# Fitting a nanobody to a helical face of a hemerythrin domain

How do you grip a surface where greasy side chains and charges sit side by side? The nonpolar groups are best covered, but covering a charge strips away its water, and something has to repay that cost. This is the problem posed by a helical face of our target, a hemerythrin domain-containing protein from Mesorhizobium.

Here is the target: MVACVCKAGEQTPCVQLSLVYAEKAYLCDQLESIADSLPYRVCRLDCIRIASRLLPLLRESHRYEEEVLFPIFERQSDVHPMRRATVLRLKSEHMYDEGAAEQICEHLLWIGHGGEIDNPEALGFMLRAFFDTVRRHIAFEREFVLPAAITEPQQDAKSSG

And here is our starting nanobody: QLQLVESGGGLVQAGGSMRLSCAASGTIDDKLMGWHRQAPGKQRELVARIFPDVPEYDDSVKGRFTISRDNTKNTVYLQMNSLKVEDTAVYYCAAAEGAAVLFLGEDGYYWGQGTQVTVSS

In silico complex, binder last:
């Protein structure tokens, strides 16, 4: 895994997105724990906690990535022409992940407020598909998009010199 | 509202060691925890943070300071070794709802009152 080389105290994509990736991974682990606890051992408080954090995190981080990270990554498109297609794919994945997260949060809030789980197998399938998809998405960004955006020249002339 | 109380600060000779503790009034399992410091006349700066168990350090303290957490005690620690006069500051414990710092900056943190660390030559 490529280490972050950002200077401490700077509000750079590396510093900000490392926190985002850690929280998304944490929430995926929590969703896996929920899926493993179906149908009878579900912690209802955890369902509420996850639902309150998941969708806001995705929406805000996806906006930051699309407004800040992806434009930096695309600056080298004349050298790396596939990057435009990559960014389009990642944006499409953001849309699908947010839609899935909306449905998951509705289910989790229902359960958290005492609702019965009508179809635990379908819920488990939905949860596992979602967290597996998010894990793959953030792994790709962490391994390929973020390092390229950080290490490639876009610093001032002295830094790049 | 989460409350944070720092302890363990004081006077120490350069080259010495000190451990700061931060007791939280509630669960910290799902929070980004951190230590910041402010020297007289300077802006508050990040020292270290951890979420959930992955630490990050300012370059000025890497290899000398270690952040850790004990979620069963709702406590965060900062082990400070090889202290320098430049480490003299008020040290603040901080907590955030994960990536809130991305969107809110310092407004995304819950802050303690701070504990003074003074490193004498």
């Amino acid at each position: 895994m490529v280490a972050c080389v950002c200077k401490a105290g700077e509000q750079t994509p590396c510093v900000q997105l490392s926190l985002v990736y850690a929280e998304k991974a944490y929430l995926c682990d929590q969703l896996e724990s929920i899926a493993d606890s179906l149908p009878y051992r579900v912690c209802r408080l955890d369902c509420i906690r996850i639902a309150s954090r998941l969708l806001p995190l995705l929406r805000e981080s996806h906006r930051y990535e699309e407004e800040v990270l992806f434009p930096i990554f695309e600056r080298q498109s004349d050298v790396h022409p596939m990057r435009r297609a990559t960014v389009l794919r990642l944006k499409s994945e953001h849309m699908y992940d947010e839609g899935a997260a909306e449905q998951i949060c509705e289910h989790l809030l229902w359960i958290g407020h005492g609702g019965e789980i009508d179809n635990p197998e379908a819920l488990g399938f939905m949860l596992r598909a979602f967290f597996d998809t998010v894990r793959r998405h953030i792994a790709f960004e962490r391994e390929f998009v973020l390092p390229a955006a950080i290490t490639e020249p876009q610093q001032d002339a002295k830094s790049s010199g | 509202q989460l409350q944070l109380v720092e302890s363990g600060g004081g006077l120490v000779q350069a080259g010495g060691s000190m451990r700061l503790s931060c007791a939280a009034s509630g669960t910290i399992d799902d929070k980004l925890m951190g230590w910041h410091r402010q020297a007289p006349g300077k802006q508050r700066e990040l020292v270290a943070r951890i979420f959930p168990d992955v630490p990050e350090y300012d370059d000025s303290v890497k290899g000398r300071f270690t952040i850790s957490r004990d979620n069963t005690k709702n406590t965060v620690y900062l082990q400070m070794n090889s202290l320098k006069v430049e480490d003299t500051a008020v040290y603040y414990c901080a907590a955030a709802e994960g990536a809130a710092v991305l969107f809110l900056g310092e407004d995304g943190y819950y802050w303690g009152q701070g504990t003074q660390v003074t490193v004498s030559s």

Every structure and binding outcome here is a computed prediction, with nothing measured at the bench. Residues are numbered sequentially along each chain, without an antibody numbering scheme.

The target offers nonpolar L19, V20 and L57 and aromatic Y26 and Y64, among charged E23, R53 and E60. Each design makes one substitution in the running best, which at first is the starting nanobody.

## F51K

We begin in the binder's CDR2, where F51 rests against target E23 and Y26, and replace it with lysine. Predicted affinity falls sharply, and no reliable bound arrangement emerges. Lysine could in principle pair with E23, but a flexible, charged chain is probably a poor replacement for a flat ring.

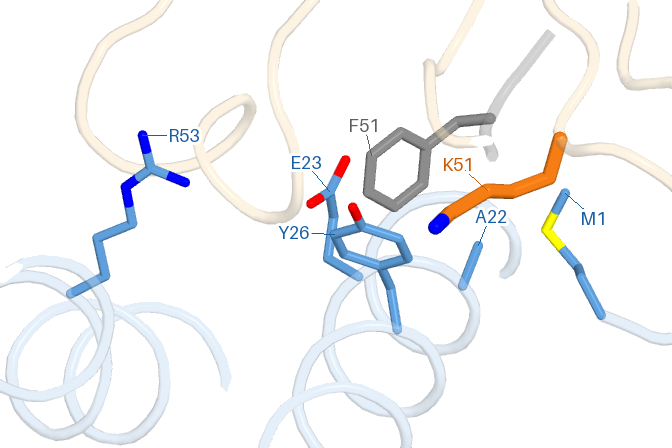
F51K, with the old side chain in gray, the new one in orange, and target residues including A22, E23, Y26 and R53 in blue. These views use one predicted model apiece and draw its polar contacts as dashes; some don't hold up in repeat predictions, and the text doesn't count them.

## F51E

Now the same ring, lying against target E23 and Y26, becomes glutamate. With this substitution, binding is expected to drop steeply. Again the nanobody cannot be placed with confidence. Since both charges fail, the likely common cause is the loss of the ring's packing. We keep F51.

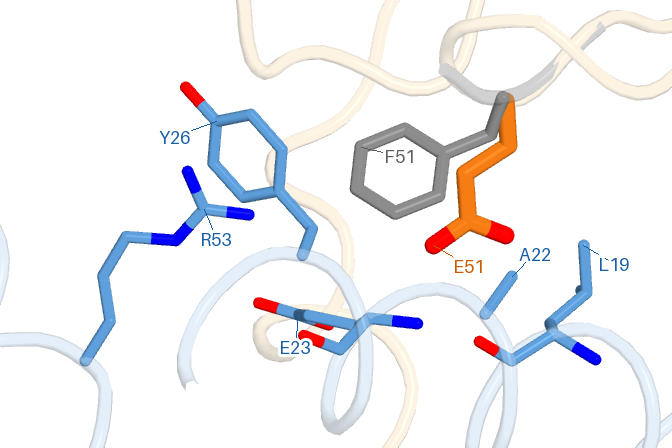
F51E laid onto the earlier design's pose, with target L19, A22, E23, Y26 and R53.

## V101Y

In CDR3, binder V101 has no consistent partner on the target. This design puts a tyrosine there. Judged against the running best, its predicted hold is looser, and its position on the target is uncertain. The contacts don't explain this, though a larger residue might disturb the loop's shape.

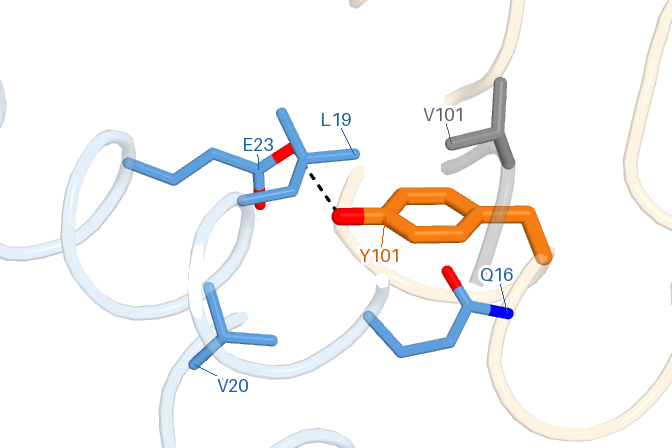
V101Y, with target Q16, L19, V20 and E23.

## E56V

Back in CDR2, binder E56 only grazes target S18. We exchange it for valine. The design comes out far better in the prediction and becomes the running best.

V56 sits against target V15, Q16 and L19. Its neighbours gain too: binder R49 now packs against target Q16 and hydrogen-bonds to it, and binder V54 meets target S18. A compact hydrocarbon probably suits this largely nonpolar patch better than a carboxylate that prefers to stay in water.

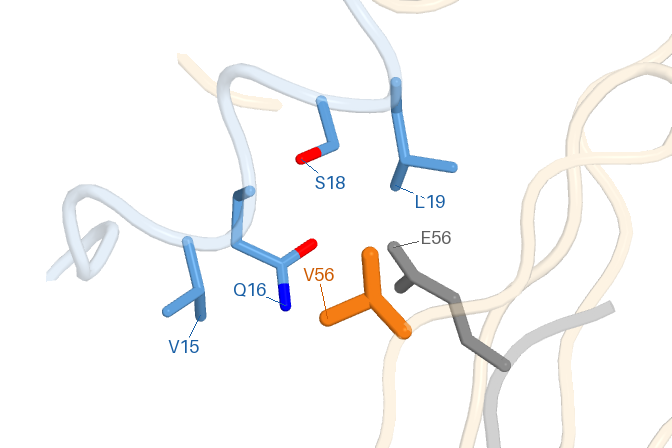
E56V, with target V15, Q16, S18 and L19.

## E97W

With V56 in place, we turn to binder E97 in CDR3, which is linked to target R53 by a backbone hydrogen bond. It becomes tryptophan. The model reports severely impaired binding and gives no dependable complex. Perhaps the replacement changes how the loop presents its backbone, but we cannot see that directly.

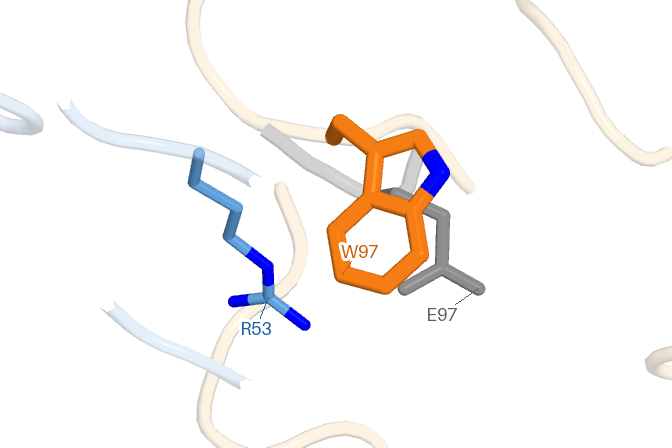
E97W, with target R53.

## E97D

What about aspartate at the same position? It keeps the charge of E97, the residue with the backbone bond to target R53, and is one methylene shorter. Predicted affinity worsens greatly, with no convincing placement on the target. Negative charge alone is evidently not enough, and the contacts don't tell us why length should matter.

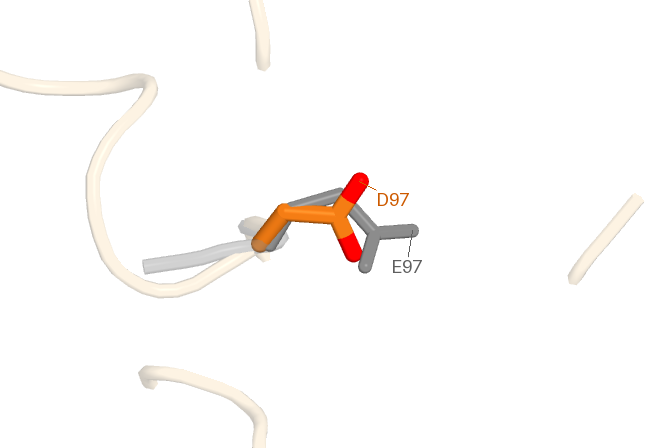
E97D laid onto the earlier design's pose.

## F103T

Further along CDR3, binder F103 lies across target V20, E60, S61 and Y64. If we substitute threonine, modelled binding goes down a long way, and the binding geometry is left unresolved. A phenyl ring can span several side chains on a helical surface, and small, polar threonine probably cannot cover that ground.

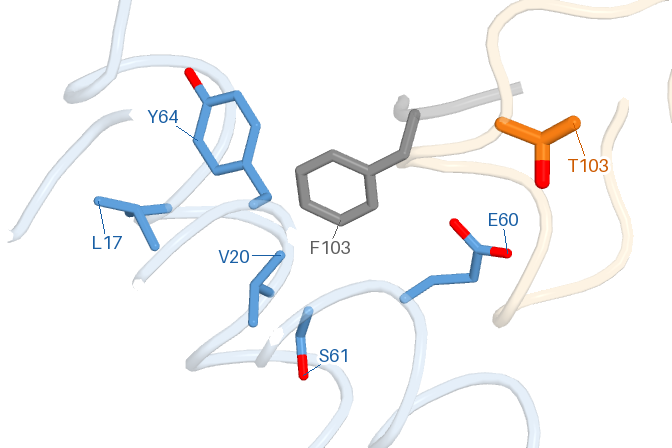
F103T, with target L17, V20, E60, S61 and Y64.

## D30W

In CDR1, binder D30 touches target Y26 and makes both a salt bridge and a backbone hydrogen bond with target R53. Here it becomes tryptophan. Beside the running best, this design's computed grip is much weaker.

The indole contacts target Y26, L27, Q30, R49 and I50, but both links to R53 disappear and the nanobody shifts. Binder F51 and A99 gain contact with target L19, and binder P52 with Y26, while binder R49 and V54 let go of target Q16 and S18. The new packing apparently cannot replace the close fit of aspartate.

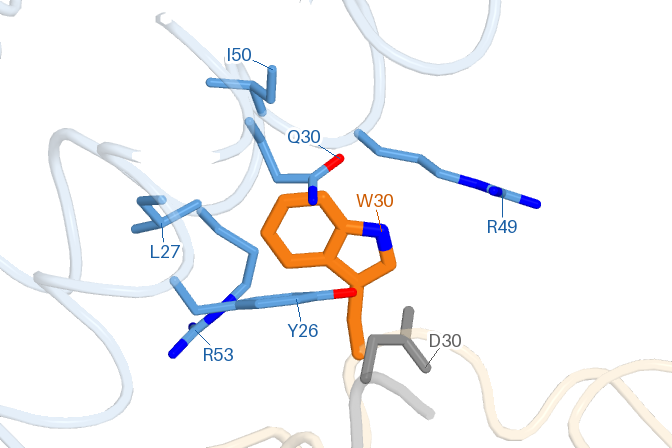
D30W, with target Y26, L27, Q30, R49, I50 and R53.

## E97Y

We return to binder E97 and its backbone bond to target R53, this time with tyrosine. The prediction is far worse than for the running best, and it yields no trustworthy pose. Two aromatics and a shorter acid have now failed here. Glutamate may support the loop's conformation in a way its target contacts don't reveal.

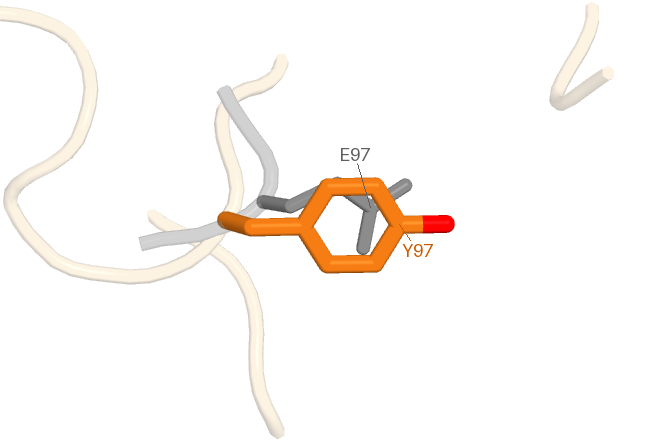
A close-up of E97Y.

## D30E

Next, binder D30, which engages target Y26 and R53, is lengthened to glutamate. The calculation points to strongly impaired binding.

Yet the local contacts look attractive. E30 keeps the packing on Y26 and both links to R53, and it adds a hydrogen bond to Y26 and a salt bridge to target R49. Elsewhere, though, the binder's own R49 stops packing against target Q16, and binder L102 loses a backbone hydrogen bond to target T12. Accommodating the longer chain may compromise the fit across the interface.

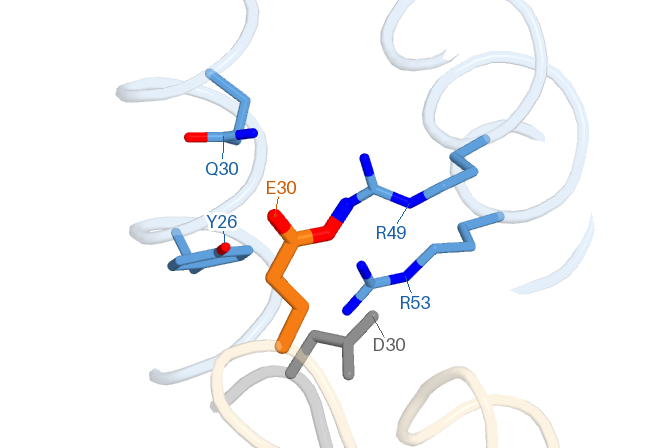
D30E, with target Y26, Q30, R49 and R53.

## V56Y

Binder V56 nestles against target V15, Q16 and L19, and this design makes it tyrosine. Expected affinity drops heavily, and the model settles on no credible complex. A plausible reading is that the long ring and its hydroxyl fit poorly where a compact nonpolar group sits well.

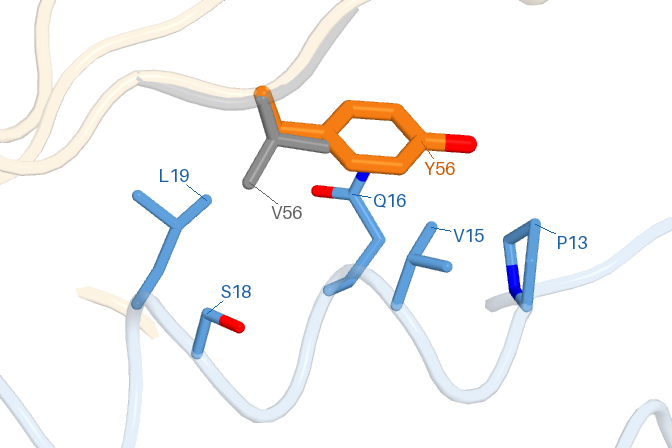
V56Y laid onto the earlier design's pose, with target P13, V15, Q16, S18 and L19.

## D30Q

Take binder D30 again, the partner of target Y26 and R53. If it becomes glutamine, binding is predicted to go down sharply.

Q30 packs against Y26 and hydrogen-bonds to it, but neither link to R53 survives. Binder V54 also loses target S18, and binder L102 its backbone bond to target T12. Together, the substitutions at this position suggest that it needs aspartate's short reach, and probably its charge too.

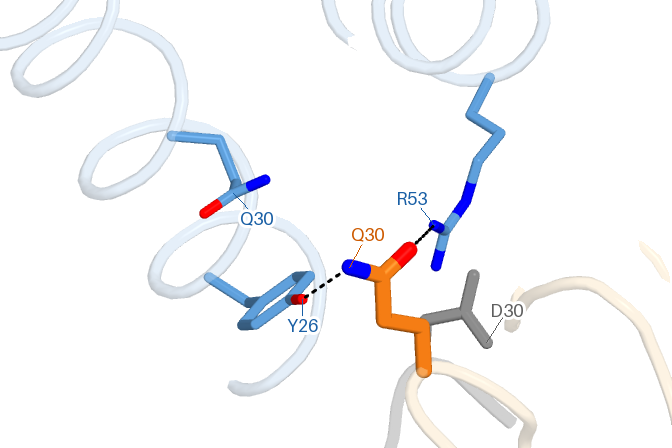
D30Q, with target Y26, Q30 and R53.

## G98S

Binder G98, in CDR3, just brushes target E23 and R53. We change it to serine. Judged against the running best, the modelled hold is firmer, so we carry S98 forward alongside V56.

S98 hydrogen-bonds to target E23, although binder A99 loses its packing on that residue. Serine likely helps by giving the carboxylate a polar partner while adding little bulk, and it may also steady the loop.

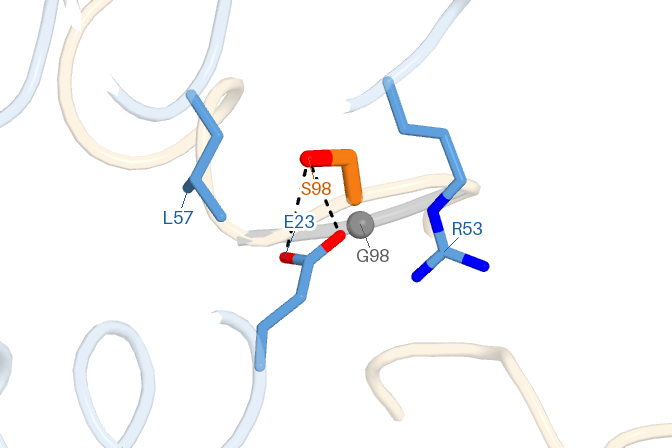
G98S, with target E23, R53 and L57.

## A99V

Next door, binder A99 touches target V20 and makes a backbone hydrogen bond to target E23. It becomes valine. The design is predicted to bind better than the running best, and takes its place.

V99 preserves the backbone bond and packs against target L19, V20 and E23. Its branched side chain probably covers nonpolar surface that alanine leaves open.

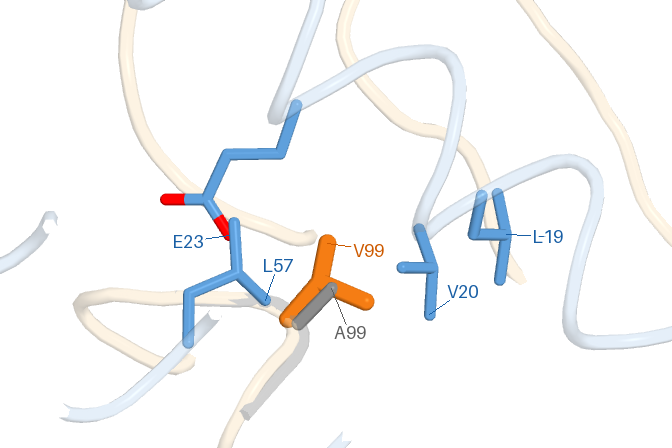
A99V, with target L19, V20, E23 and L57.

## V56H

In this running best, binder V56 contacts target Q16 and L19. We substitute histidine, and the model returns impaired binding. H56 touches the same residues, so the contact partners alone don't explain the loss. As with glutamate and tyrosine, a larger, more polar side chain seems less suited to this patch than valine.

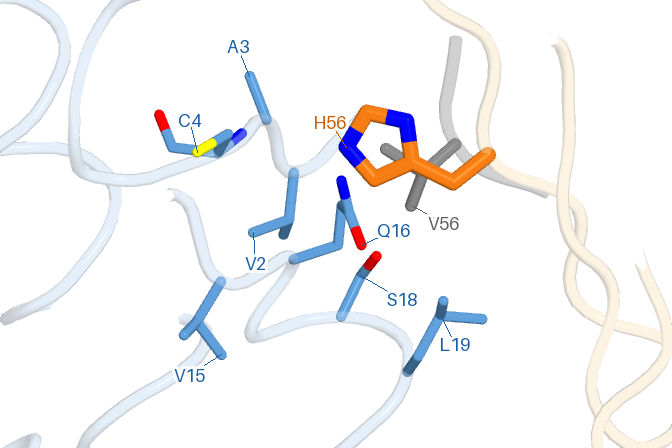
V56H, with target residues including V15, Q16, S18 and L19.

## V54E

Nearby in CDR2, binder V54 leans on target S18 and A22, and it becomes glutamate. Predicted affinity is about the same, so the running best keeps its valine. E54 retains both contacts and also reaches target L19. Its methylenes may supply the packing while its charged tip stays in water.

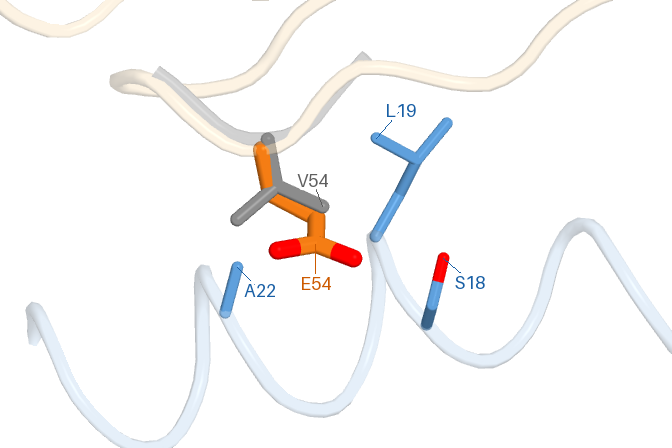
V54E, with target S18, L19 and A22.

## E56V, G98S and A99V together

The best design overall carries these three substitutions. It is predicted to bind far better than the start, and its interface is modelled with confidence.

Here is its sequence: QLQLVESGGGLVQAGGSMRLSCAASGTIDDKLMGWHRQAPGKQRELVARIFPDVPVYDDSVKGRFTISRDNTKNTVYLQMNSLKVEDTAVYYCAAAESVAVLFLGEDGYYWGQGTQVTVSS

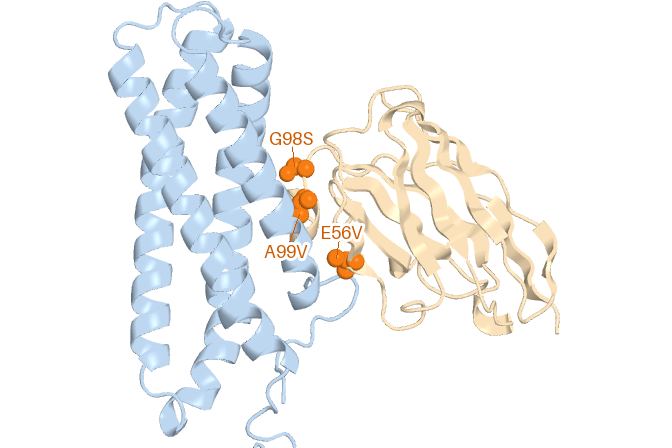
The whole final complex, with the target in pale blue, the binder in pale orange, and the side chains changed by E56V, G98S and A99V as orange spheres.

So what does this target want from a binder? For packing, the predictions favor phenylalanine at binder position 51, against target A22, E23 and Y26, and at 103, across target V20, E60, S61 and Y64. Around target L19 they favor compact nonpolar side chains, with valine at binder positions 56 and 99.

For the target's charges, they favor precisely placed polar partners. Target R53 takes a salt bridge from the short binder D30, plus backbone hydrogen bonds with D30 and E97, where glutamate outperforms every alternative tried. Target E23 takes hydrogen bonds from binder S98 and the backbone of V99.

The predictions argue against a charge at binder position 51, a small polar residue at 103, larger or polar groups at 56, and tyrosine at 101, while 54 tolerates glutamate. They also counsel caution with conservative swaps: at 30 and 97, a difference of one methylene costs a great deal of predicted binding.